# Fitting a minibinder to the exposed strands of a DUF2442 protein

The surface covered by this binder is a stretch of strands and loops on a DUF2442 domain-containing protein from Cytophagales. It presents a tryptophan and several leucines and isoleucines, bordered by lysines and acidic residues. The binder, a helical chain of 76 residues, starts with its first and fourth helices against this patch.

Target sequence: MNTSKDKFVNKRASDPIDQLIFEKGLRIKSIWFDRELDLIIVLLNNKKLLKRPLSDFKRLAEAKEEQLNRFVNDGIDIHWHDLDEDLSLRGFLKYELSKMDTPLSVR

Starting binder: MRLSEEERRELLKGIQRFFIRALYKYDEDELPEVFSSPEGRRFAQIAQKILRDNPDLSEEERELLEYFIEIFRRGQ

The two are predicted to dock like this:
Amino acid sequence: MNTSKDKFVNKRASDPIDQLIFEKGLRIKSIWFDRELDLIIVLLNNKKLLKRPLSDFKRLAEAKEEQLNRFVNDGIDIHWHDLDEDLSLRGFLKYELSKMDTPLSVR
Amino acid sequence: MRLSEEERRELLKGIQRFFIRALYKYDEDELPEVFSSPEGRRFAQIAQKILRDNPDLSEEERELLEYFIEIFRRGQ
């Protein structure tokens, strides 16, 4: 209960997700798609796999296969310049937290 | 006999499909057992051959095969 330590760093540094990305060095290593299952799968550099519906990204879901496979992965974001669409590690982690059966109410 | 480029691509698609479907259905702790099934074992053998015989794989292809094999080996 010593959170009053004024350990308020700037907003990015105090966010647990930003700590994972910018302090722990979490990065997207690879990405794969499956249209039939409506899935995006990312592999992180800590070997964790995260899953998200492809349909959550309308432009990706509607893209031609060639366009979908034409991306640049800088480890923090994946950019589809031809589609004007981005997928962020931050957004992926946020989605994962929102779908977990988190016992926040258990405390 | 070497795999043609087309045969290699078809096998890579099959491996990826198996991989993604397993991730869709099962928790991470269950994957080594799922990958040890007859189909998973067959794909792991193919993955090892492709990885060994094709040094020019893309980064995504290499990671898929390496991770697939890693999961498979954990179930042995």

All structures and outcomes here come from computation, so they are plausible forecasts that no measurement has confirmed. Each candidate makes substitutions in the best design so far and is compared with it. Numbered residues belong to the binder unless assigned to the target.

## Q to M at position 16, F to W at position 19

What do methionine and tryptophan do in the first helix? The candidate ranks worse. Beforehand, Q16 only grazes target W32 and F33, while F19 rests against target W32 and L49. The altered binder cannot be placed reliably, so contacts cannot show which substitution is responsible.

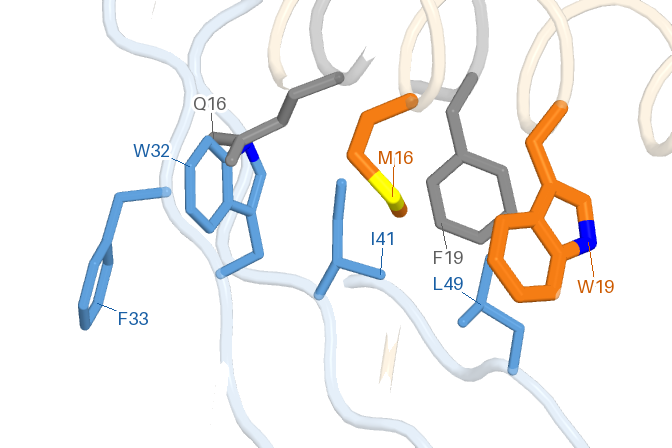
Q to M at position 16 and F to W at position 19, with old side chains gray, new ones orange, and target W32, F33, I41 and L49 blue. Only one of the repeated predictions is pictured each time, with dashes for its possible hydrogen bonds; only those that persist from model to model count as bonds in the text.

## E to I at position 60, E to Y at position 63

Can isoleucine and tyrosine replace two glutamates? The calculation strongly disfavors them. E60 had a backbone hydrogen bond with target W32, and E63 a salt bridge with target K29. Losing that charge pair may contribute, but no dependable bound arrangement emerges.

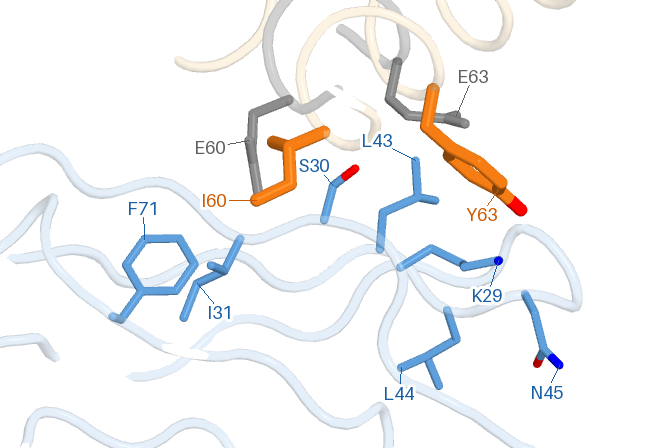
E to I at position 60 and E to Y at position 63, near target K29, S30 and I31.

## R to F at position 21

What if arginine gives way to phenylalanine? The ranking hardly moves, and the starting design stays. F21 keeps the contact with target L37 but gives up the salt bridge to target E36, suggesting that this bridge is dispensable.

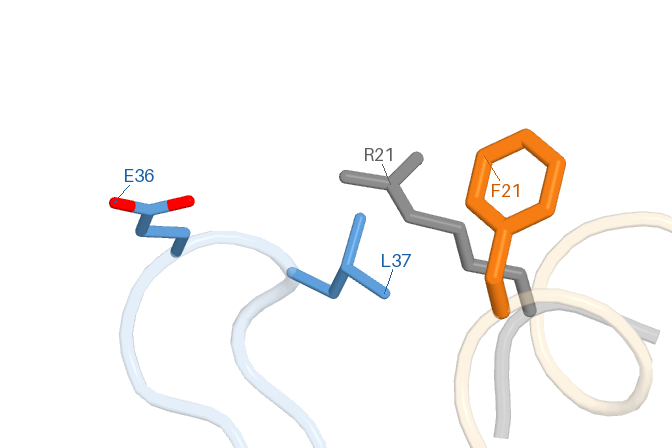
R to F at position 21, beside target E36 and L37.

## E to Q at position 28

Does exchanging an acid for its amide matter? It is predicted to strengthen binding, and Q28 is carried forward. E28 only brushed target K47 and K48. Q28 hydrogen-bonds to the backbone of target K47 and L49 and lies against target K48 and L49. An amide both donates and accepts hydrogen bonds, which probably suits this exposed backbone.

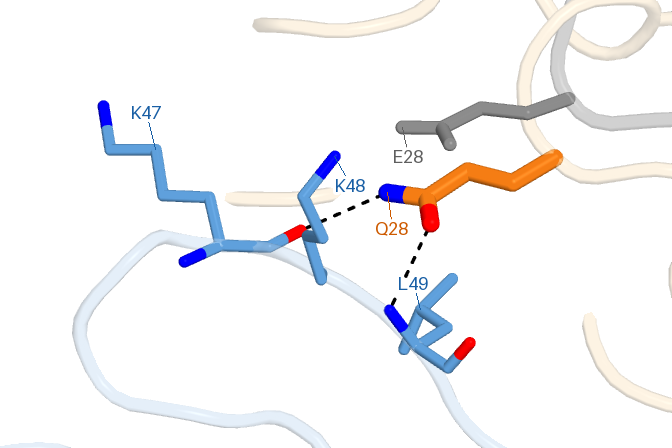
E to Q at position 28, beside target K47, K48 and L49.

## D to E at position 29, E to Q at position 60

How does a longer acid at 29 fare alongside glutamine at 60? The pair ranks better, and both are kept. Position 29 has no lasting target contact either way. E60 had none in the preceding design, whereas Q60 hydrogen-bonds to the backbone of target I31 and touches target W32. That points to Q60, though this candidate does not isolate it.

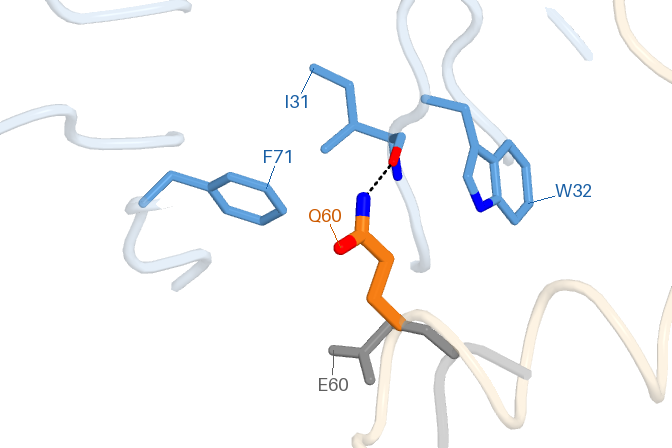
E to Q at position 60, near target I31, W32 and F71.

## Q to E at position 28

What happens when glutamate returns to 28? The candidate is predicted to bind worse. The hydrogen bonds to the backbone of target K47 and L49 disappear, supporting the idea that the amide matters. Farther away, R17 loses a salt bridge with target D34.

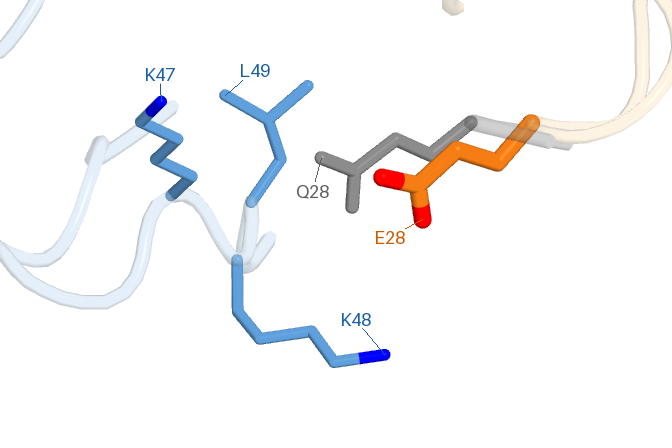
Q to E at position 28, beside target K47, K48 and L49.

## F to V at position 19

Can valine stand in for phenylalanine? This candidate ranks far worse. F19 spans target W32, I41 and L49, while the valine version has no trustworthy placement. Valine is also hydrophobic, but is probably too short to fill that space.

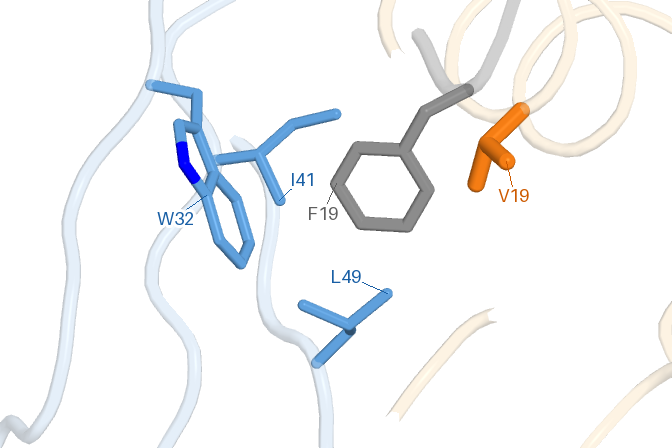
F to V at position 19, facing target W32, I41 and L49.

## I to W at position 20, Q to K at position 28

What comes of tryptophan at 20 with lysine at 28? Together they are computed to be highly unfavorable. W20 still meets target D34 and I41, but trades target F33 and L39 for target W32. K28 loses glutamine's backbone bonds, perhaps repelled by target K47 and K48. Either substitution could carry the cost.

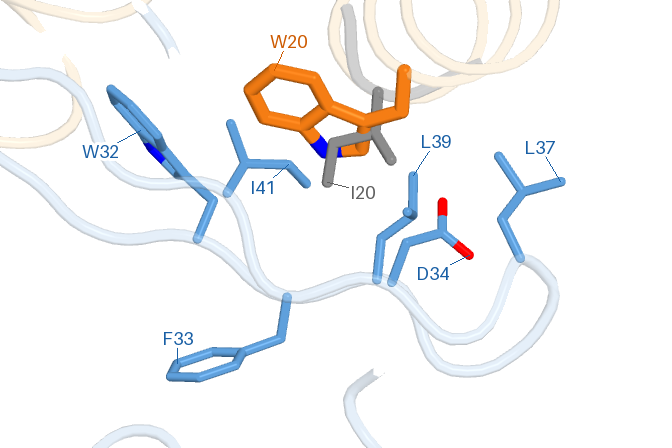
I to W at position 20, among target W32, D34, L39 and I41.

## F to W at position 19, L to Q at position 23

How does a larger ring at 19 combine with an amide at 23? Predicted binding is much weaker, with no reliable complex to inspect. F19 and L23 both lay against target I41 and L49. Tryptophan may crowd this hydrophobic patch, and glutamine may bring a polar group that is costly to bury.

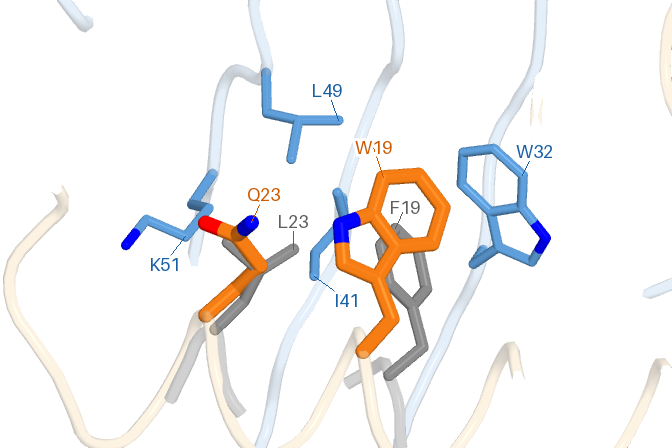
F to W at position 19 and L to Q at position 23, near target W32, I41, L49 and K51.

## K to E at position 25, Q to M at position 48

Does reversing a charge and adding a methionine shift the ranking? It stays about level, and neither is kept. Neither position holds a steady contact with the target before or after, which may explain the indifference.

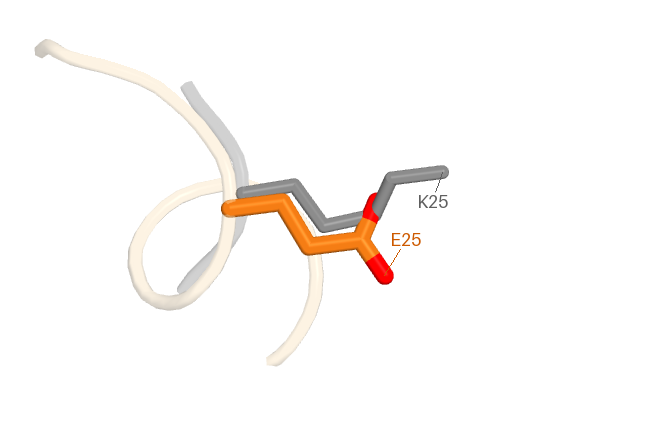
K to E at position 25, with no target residue near enough to draw.

## Q to E at position 28, L to F at position 64

What if glutamate at 28 comes with phenylalanine at 64? The calculation heavily disfavors the pair. E28 forms a salt bridge with target K48 but lacks glutamine's backbone bonds, and R17 loses its bridges to target D34 and E36. F64 touches target W32, as leucine did. The drop exceeds that for E28 alone, suggesting that the ring fits less well.

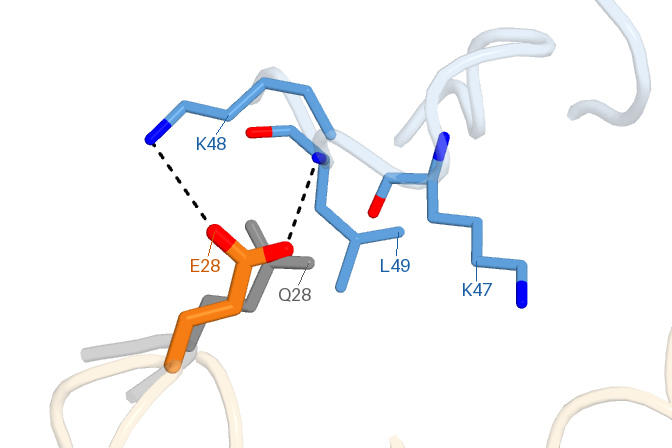
Q to E at position 28, with target K47, K48 and L49.

## R to S at position 17, E to L at position 63

Can serine and leucine take over from two charged residues? The calculation is roughly neutral, and neither is adopted. S17 gives up arginine's salt bridges to target D34 and E36, while L63 preserves the contacts with target K29 and S30. Those bridges appear dispensable, unless leucine offsets their loss.

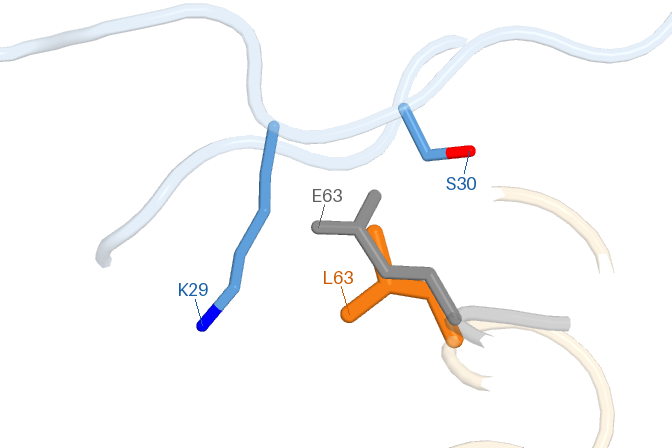
E to L at position 63, beside target K29 and S30.

## R to K at position 17, L to Y at position 64

How do lysine at 17 and tyrosine at 64 fare? They rank far worse. K17 loses arginine's bridges and only skims target E36, while Y64 remains against target W32. Because the serine candidate tolerated losing those bridges, suspicion falls on the aromatic ring at 64, though it is not tested alone.

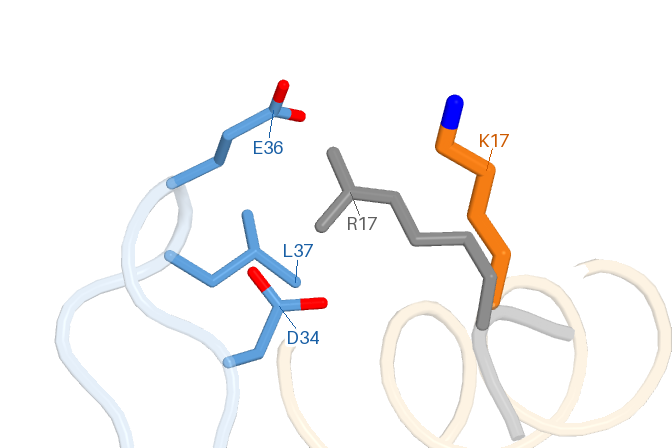
R to K at position 17, near target D34, E36 and L37.

## Q to E at positions 28 and 60

What if both glutamines become acids again? This is predicted to weaken binding greatly. E28 disengages from the target. E60 makes a backbone hydrogen bond with target W32 and touches target F71, but loses the bond to the backbone of target I31. The penalty is larger than for E28 alone, implying that the amide at 60 also contributes.

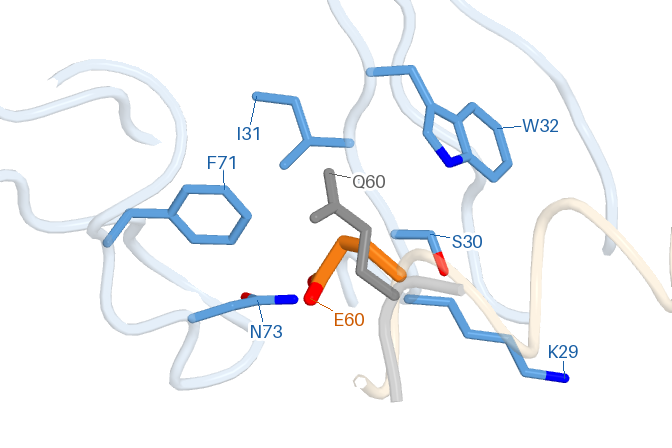
Q to E at position 60, near target I31, W32 and F71.

## L to W at position 23, Q to W at position 28

What do two tryptophans bring? The candidate is disfavored by the calculation. W23 lies against target I41, L49 and K51 but lacks leucine's backbone hydrogen bond with target K51. W28 scarcely reaches target L49. Added bulk apparently does not replace the hydrogen bonds lost at the two positions.

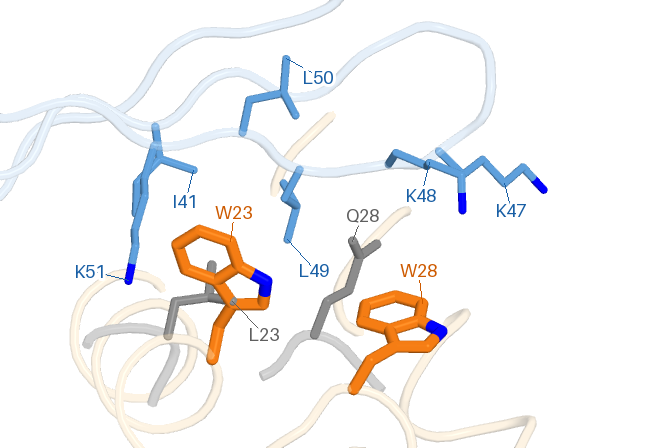
L to W at position 23 and Q to W at position 28, near target I41, K47, L49 and K51.

## E to R at position 6, Y to V at position 24

How does a charge reversal at 6 combine with valine at 24? The pair is computed to be favorable and joins the best design so far. Position 6 has no stable target contact in either form. V24 keeps tyrosine's contact with target L37 but not with target L39, and Q60 gains a backbone hydrogen bond with target W32. These mixed changes do not clearly explain the gain.

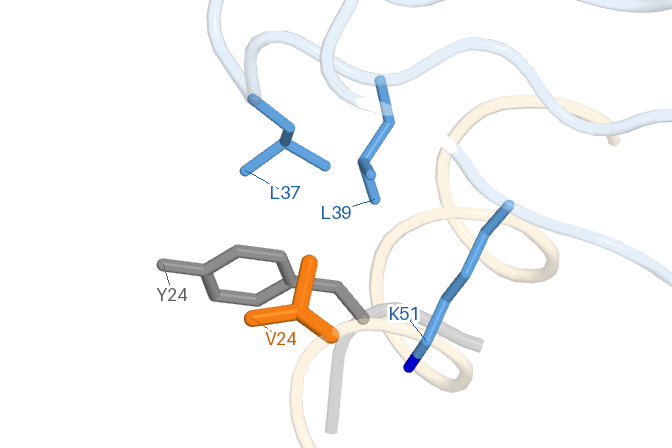
Y to V at position 24, near target L37, L39 and K51.

## V to Q at position 24, D to G at position 27

What follows from glutamine at 24 and glycine in the nearby loop? The candidate is predicted to bind better, and both are carried forward. Where valine touched target L37, Q24 lies against target L39 and hydrogen-bonds to target K51. L23 now packs against that lysine, losing its backbone bond there. Position 27 stays off the target, but glycine may ease the loop's turn, so the credit cannot be divided.

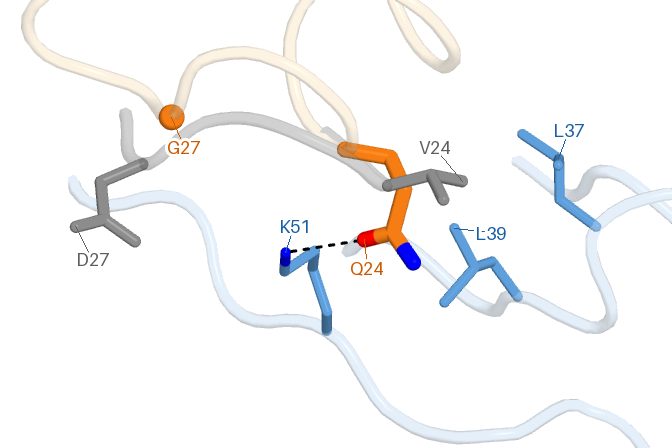
V to Q at position 24 and D to G at position 27, with target L37, L39 and K51.

## L to V at position 23

Does shortening this leucine to valine matter? Predicted binding is essentially unchanged, and leucine stays. V23 holds on to target I41 but no longer reaches target L49 or K51. Meanwhile I20 picks up target W32 and L37, which may compensate.

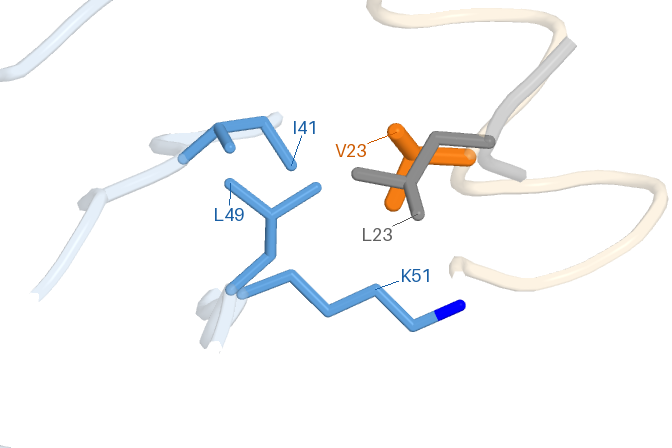
L to V at position 23, facing target I41, L49 and K51.

## I to F at position 20, Q to V at position 24

What about phenylalanine at 20 with valine back at 24? The candidate ranks about the same and is not kept. F20 adds target W32 to isoleucine's contacts with target D34 and I41. V24 touches target K51 but loses the hydrogen bond to it and the contact with target L39. A gain and a loss may cancel.

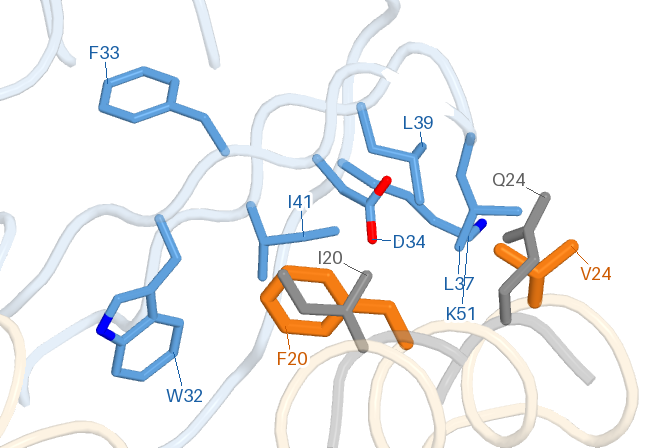
I to F at position 20 and Q to V at position 24, near target W32, D34, I41 and K51.

## The resulting design and what the target wants

The best design overall differs from the start by carrying R6, Q24, G27, Q28, E29 and Q60. It ranks far better than the starting binder, and its interface is predicted with confidence.

Final binder: MRLSERERRELLKGIQRFFIRALQKYGQEELPEVFSSPEGRRFAQIAQKILRDNPDLSEQERELLEYFIEIFRRGQ

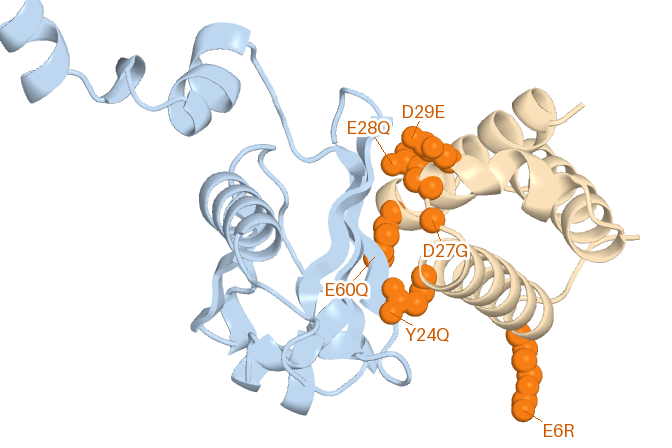
The whole final complex, with the target pale blue, the binder pale orange and the substituted side chains as orange spheres.

The predictions favor a hydrophobic center of well-matched size, with F19, I20, L23, L64 and Y67 covering target W32, I41, L43 and L49. Phenylalanine is preferred at 19 and leucine at 64. Positions 20 and 23 seem more forgiving, since candidates with F20 or V23 hold their rank.

Around that center, the predictions favor neutral amides: Q28 for the backbone of target K47 and L49, Q60 for the backbone of target I31 and, less certainly, Q24 for target K51. Position 28 has the clearest support, having been changed alone in both directions. The salt bridges from R17 and R21 appear to matter less.

The choices to avoid, by these predictions, are valine at 19 and glutamate at 28 or 60. Candidates with tryptophan at 19, 20, 23 or 28, glutamine at 23, lysine at 28, isoleucine at 60, tyrosine at 63 or an aromatic ring at 64 are also disfavored, although each of those substitutions appears only alongside another.